# Reading a nanobody interface, side chain by side chain

Our starting design is a 125-residue nanobody set against a helical surface of an ECF-subfamily RNA polymerase sigma-70 factor from a Clostridiales bacterium. Nothing here is measured: every structure and every effect on binding is computed.

Target: MFQAEIRRIEKLLYRIAWSYMGSNADVEDAVQDALIKAWEKRESLRDLKQFRPWMSRILTNQCKDLLRKRKKWNFCPLEEAAAQEANAPEPDAPVLEAVSKLKPELSLLITLHYVDGYSIQDLANTLGIPESTVKTRMRSARKQIGKALLVELEEEAE

Starting design: DVQLVESGGGLVQPGGSLRLSCAASGRTSSIYGMGWFRQAPGKEREFVVAISRRGRTKDAVSLEGRFTISRDNAKNTVYLQINSLRPEDTAVYYCASSESMFLFVLGTPEFFDYWGQGTLVTVSS

Numbering is sequential along each chain, without an antibody scheme. The binder's CDR3 loop lays F102, L103, V105, L106 and F111 across a surface that includes the target's I6, V31, L35, I36 and W39. Its S100 hydrogen-bonds to target E10, and D113 pairs with target R7. From CDR2, S52 and R56 meet an acidic stretch of the target: E28, D29 and D33.

We make each set of substitutions in the binder on the best design so far, called the working design.

## 1. M101→L and L106→F

With M101→L and L106→F in place, the binder is predicted to bind far worse. In CDR3, M101 lies against target E10 and hydrogen-bonds to it through its backbone, while L106 nestles among F2, L35, I36 and W39. The variant has no reliable placement, and we cannot divide the blame between the substitutions.

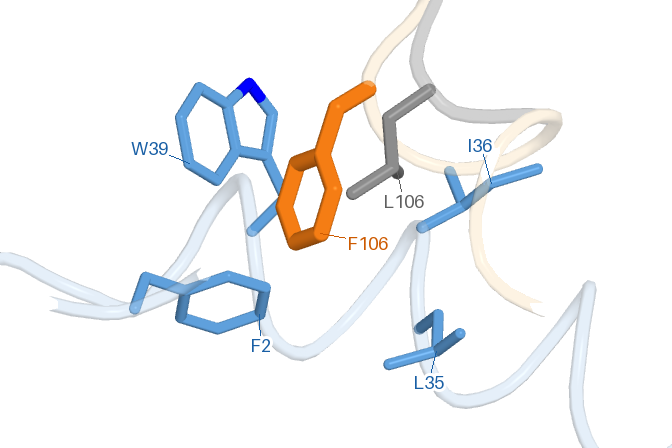
L106→F near target F2, L35, I36 and W39, with the variant laid onto the earlier pose, the old side chain gray, the new orange and the target blue. Each close-up shows one of several predicted models, with close polar atoms joined by dashes; the text follows the consensus of the predictions, so the two can differ.

## 2. R56→A

We evaluate R56→A, and the predicted effect is strongly unfavorable. This CDR2 arginine forms salt bridges with target D29 and D33 and hydrogen-bonds to the D29 backbone. Alanine has neither the charge nor the reach, which may explain why no convincing complex emerges.

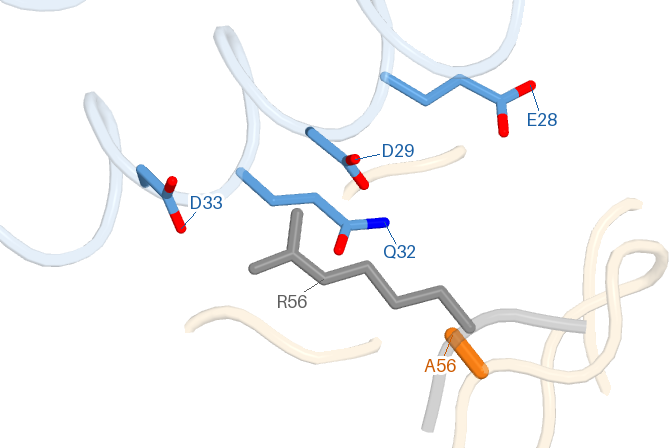
R56→A with target E28, D29, Q32 and D33.

## 3. R56→N

Here the substitution is R56→N, and predicted affinity falls steeply. Asparagine can hydrogen-bond, but it is short and neutral, and again the binder finds no dependable fit. Polarity alone seems a poor replacement for a positive charge facing the target's aspartates.

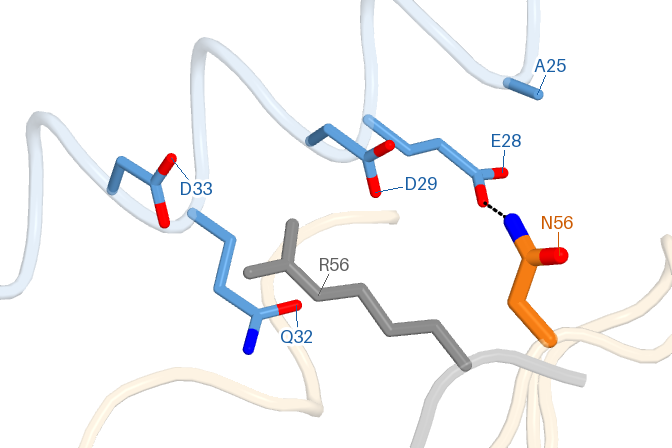
R56→N with target A25, E28, D29, Q32 and D33.

## 4. E110→F

Given E110→F, the binder is predicted to underperform the working design. A backbone hydrogen bond from this CDR3 position to target Q3 gives way to packing against Q3 and I6, and the binder shifts. Its R56 trades target D29 and D33 for E28, and S52 loses its bond to E28. The new packing apparently does not repay that disruption.

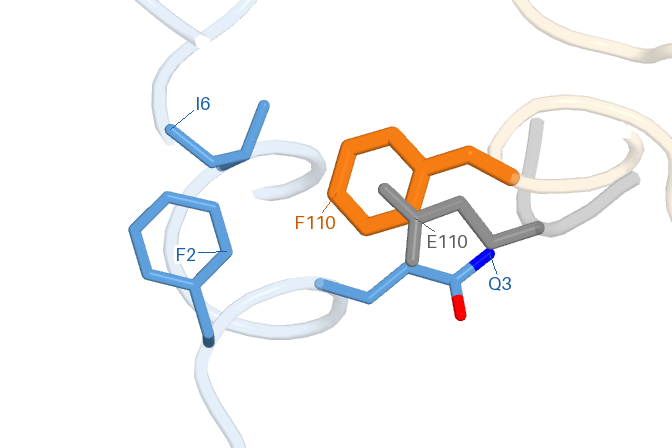
E110→F with target F2, Q3 and I6, the old binder laid onto the new pose.

## 5. I31→T

Swapped into the working design, I31→T is predicted to boost binding. Neither residue keeps steady contact with the target from this CDR1 position. Elsewhere, binder F102 gains a backbone hydrogen bond to target E10, so the effect may be indirect, though the contacts do not show how. We carry T31 forward.

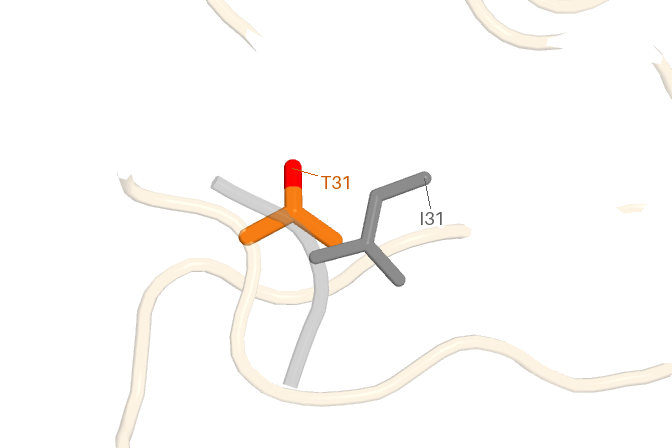
I31→T, with no target residue close enough to draw.

## 6. L103→E

With L103→E, expected binding is far worse. The CDR3 leucine rests against target F2, Q3, I6 and R7, whereas the glutamate variant cannot be placed with confidence. Glutamate offers less hydrocarbon for packing and brings a negative charge near the target's E10, and both may count against it.

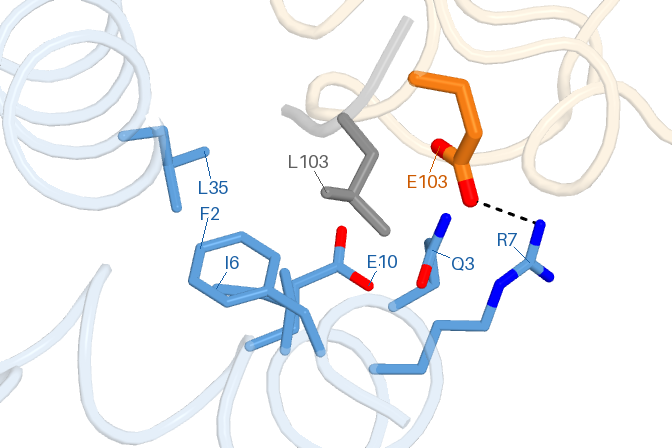
L103→E with target F2, Q3, I6, R7, E10 and L35.

## 7. S98→G and L106→Y

For S98→G together with L106→Y, the prediction is strongly unfavorable. In CDR3, S98 only grazes target R7, while L106 sits against L35, I36 and W39. No trustworthy pose remains. Glycine could loosen the loop, or tyrosine could crowd the hydrophobic patch; this pair cannot tell us which.

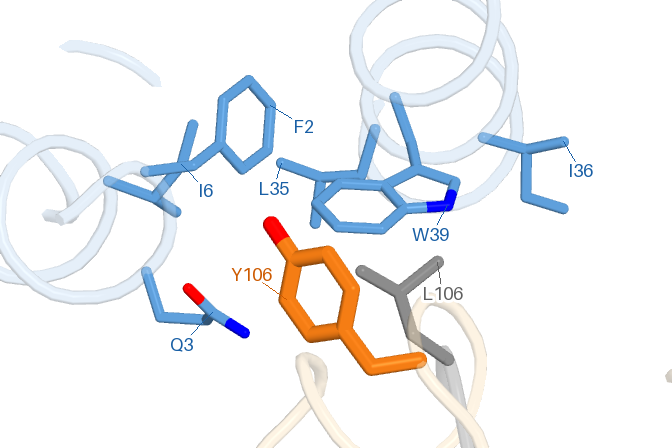
L106→Y with target F2, Q3, I6, L35, I36 and W39.

## 8. L103→S

We modify the binder with L103→S, and its computed affinity drops sharply. Serine merely brushes target R7, giving up leucine's packing on F2, Q3 and I6. The binder moves: R54 gains a salt bridge to target D29, but S52 and S100 lose their hydrogen bonds to E28 and E10. Serine is probably too short to fill this space.

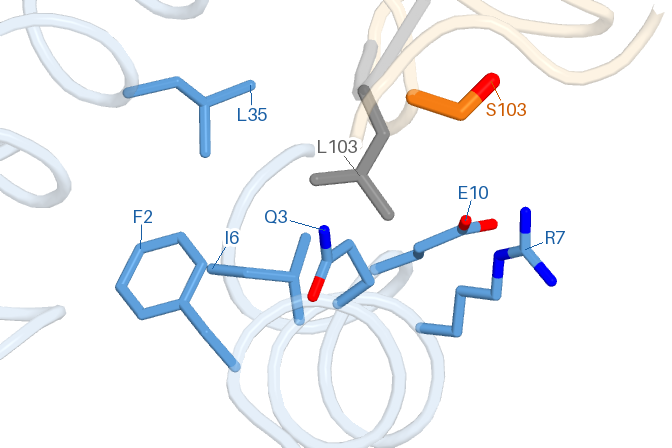
L103→S with target F2, Q3, I6, R7, E10 and L35.

## 9. L106→F

Assessed on its own, L106→F is predicted to trail the working design. Phenylalanine keeps leucine's contacts with target L35, I36 and W39, and also reaches F2. Touching more of the target is therefore no guarantee of improvement. The contacts do not explain the loss, although a rigid ring may fit less comfortably.

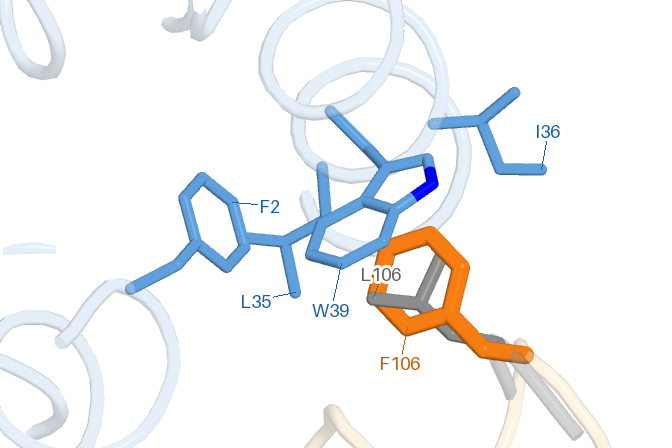
L106→F with target F2, L35, I36 and W39.

## 10. L106→W

Introduced into the working design, L106→W severely impairs modelled binding. Leucine's seat on target L35, I36 and W39 is exchanged for no credible complex at all. Together with the phenylalanine result, this suggests that the patch has little room for aromatic bulk.

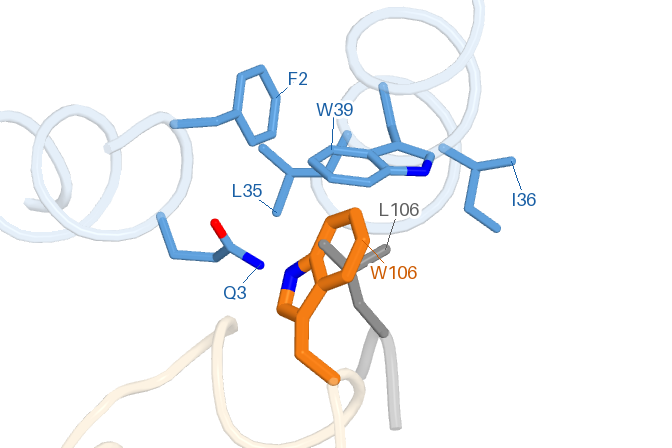
L106→W with target F2, Q3, L35, I36 and W39.

## 11. L106→P

With L106→P in place, the binder is predicted to bind worse. Proline loses steady contact with the target, and binder F102 loses its backbone bond to E10 and its packing on L35. New contacts, including binder M101 against target Y14, do not compensate. Proline likely leaves the patch uncovered while constraining the loop.

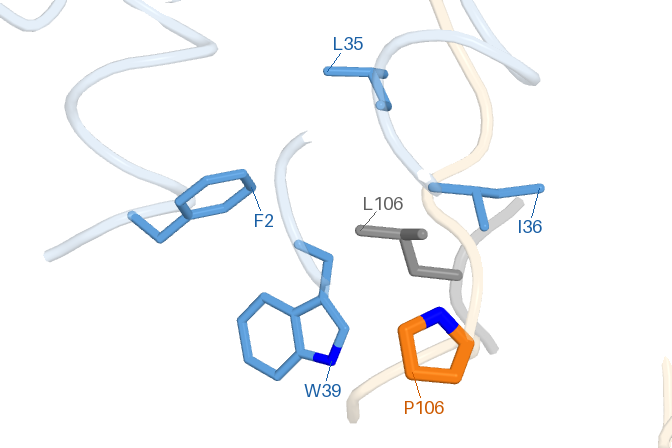
L106→P with target F2, L35, I36 and W39.

## 12. R54→S

We evaluate R54→S, and the predicted effect is about neutral. The CDR2 arginine leans on target N24 and E28. Serine instead hydrogen-bonds to E28, and binder R56 now packs there too, so the exchanges seem to balance. We keep R54.

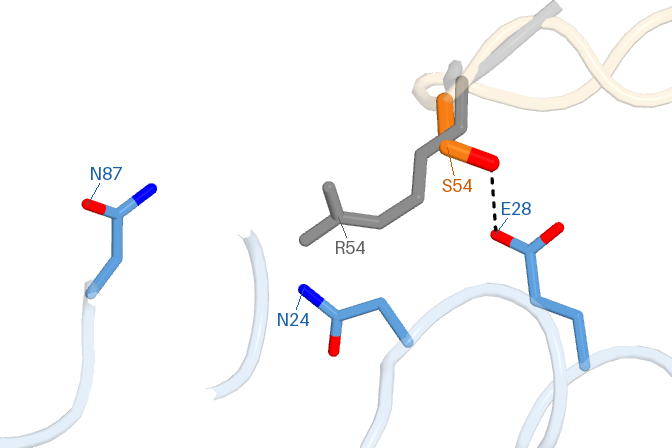
R54→S with target N24, E28 and N87.

## 13. R54→N and F102→G

The substitutions are now R54→N and F102→G, and predicted affinity plunges. Binder F102 packs against target E10, Y14, V31 and L35, and the variant has no reliable pose. Since position 54 tolerates serine, removal of the ring is the likelier cause, but neither substitution is tested alone.

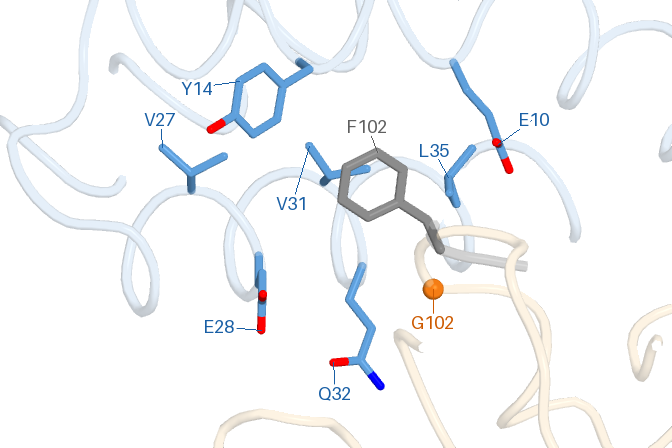
F102→G with target E10, Y14, V27, E28, V31, Q32 and L35.

## 14. L103→P

Carrying L103→P, the binder is expected to fall far behind the working design. No convincing arrangement replaces leucine's contacts with target F2, Q3, I6 and R7. Proline has little reach and restricts the backbone, either of which could unsettle this part of CDR3.

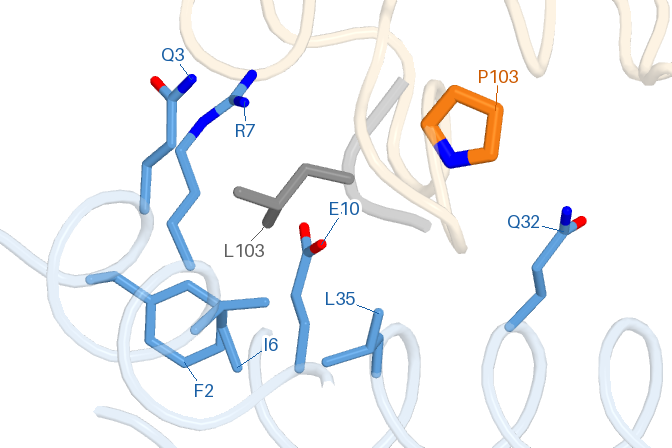
L103→P with target F2, Q3, I6, R7, E10, Q32 and L35.

## 15. K58→R

Swapped in, K58→R leaves predicted binding about the same. The CDR2 lysine has no lasting target contact. Arginine reaches target I36, but binder L103 loses touch with F2, perhaps offsetting the gain. We keep K58.

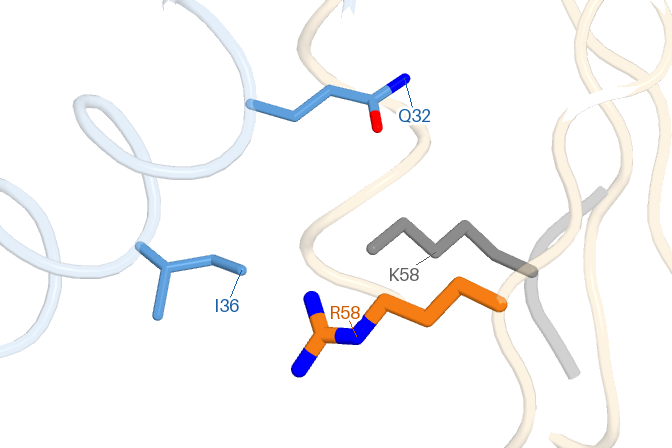
K58→R with target Q32 and I36.

## 16. R56→Y and S98→W

With R56→Y and S98→W, modelled binding is far worse, and the binder cannot be positioned reliably. Tyrosine cannot reproduce R56's salt bridge to target D29, and tryptophan adds bulk where S98 just skims target R7. Earlier losses at position 56 make the missing arginine a suspect, though tryptophan may contribute.

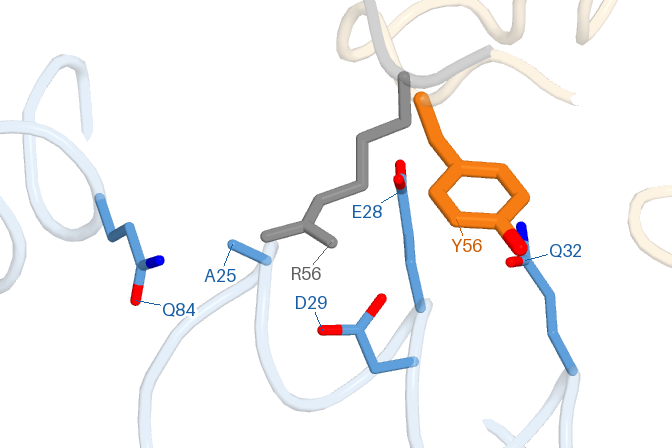
R56→Y with target A25, E28, D29, Q32 and Q84, the variant laid onto the earlier pose.

## 17. T108→Q

For T108→Q, the predicted effect is favorable. Threonine makes no steady target contact from this CDR3 position, whereas the longer glutamine lies against target W39. It plausibly extends coverage of that ring while leaving the other contacts intact. Q108 joins T31 in the working design.

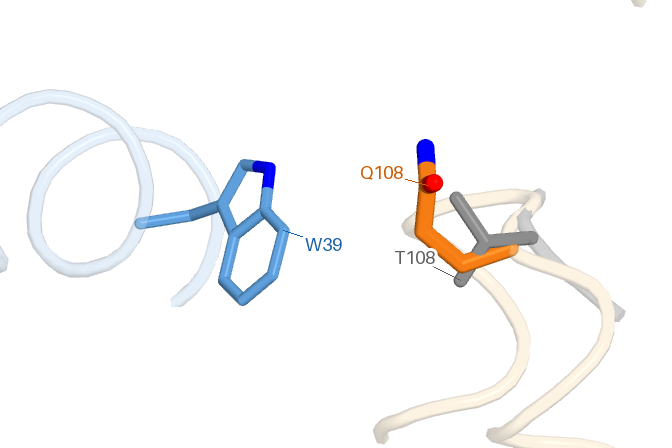
T108→Q with target W39.

## 18. S100→A and L103→R

We modify the binder with S100→A and L103→R, and its predicted affinity rises. Alanine gives up serine's hydrogen bond to target E10. Arginine loses leucine's contacts with F2 and Q3 but still packs on I6 and R7, and it engages E10 through a salt bridge and a backbone hydrogen bond. That pairing may outweigh the nearby positive charge of R7.

Elsewhere, binder R54 gains a salt bridge to target E28, while binder E110 loses its bond to Q3. We keep both substitutions and cannot credit either alone.

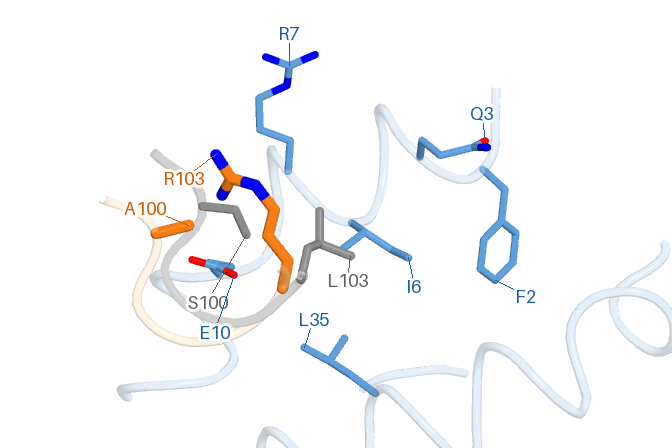
L103→R and S100→A with target F2, Q3, I6, R7, E10 and L35.

## What this target wants

The best design combines I31→T, S100→A, L103→R and T108→Q. It has a confidently modelled interface and is predicted to bind far better than the start.

Final design: DVQLVESGGGLVQPGGSLRLSCAASGRTSSTYGMGWFRQAPGKEREFVVAISRRGRTKDAVSLEGRFTISRDNAKNTVYLQINSLRPEDTAVYYCASSEAMFRFVLGQPEFFDYWGQGTLVTVSS

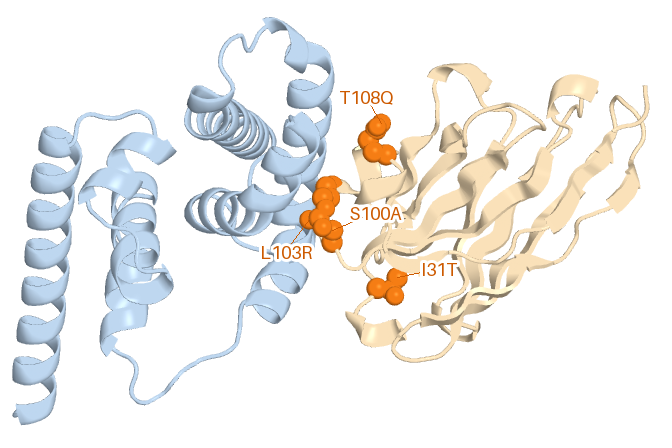
The whole final complex, with the target pale blue, the binder pale orange and side chains that differ from the start as orange spheres.

The predictions favor positive charge facing the target's acidic residues. Binder R56 bridges to D29 and D33, and every design replacing it fares much worse. R54 pairs with E28 and D29, though serine is tolerated there in an earlier design. Position 103 seems to need a long side chain that packs on target I6 and R7: leucine serves, and arginine, alongside A100, adds a salt bridge to E10.

They also favor closely fitted hydrophobic packing. Binder F102 lays its ring against target Y14, V27 and V31, and leucine at 106 suits L35, I36 and W39 better than any replacement tried. At the margins, glutamine at 108 is preferred beside target W39, and threonine at 31 away from the contact surface.

The predictions argue against removing R56, placing glutamate, serine or proline at 103, using aromatics or proline at 106, or putting phenylalanine at 110. Glycine at 102 is also suspect. Extra contact appears worthwhile mainly when the central charge pairs and packing survive.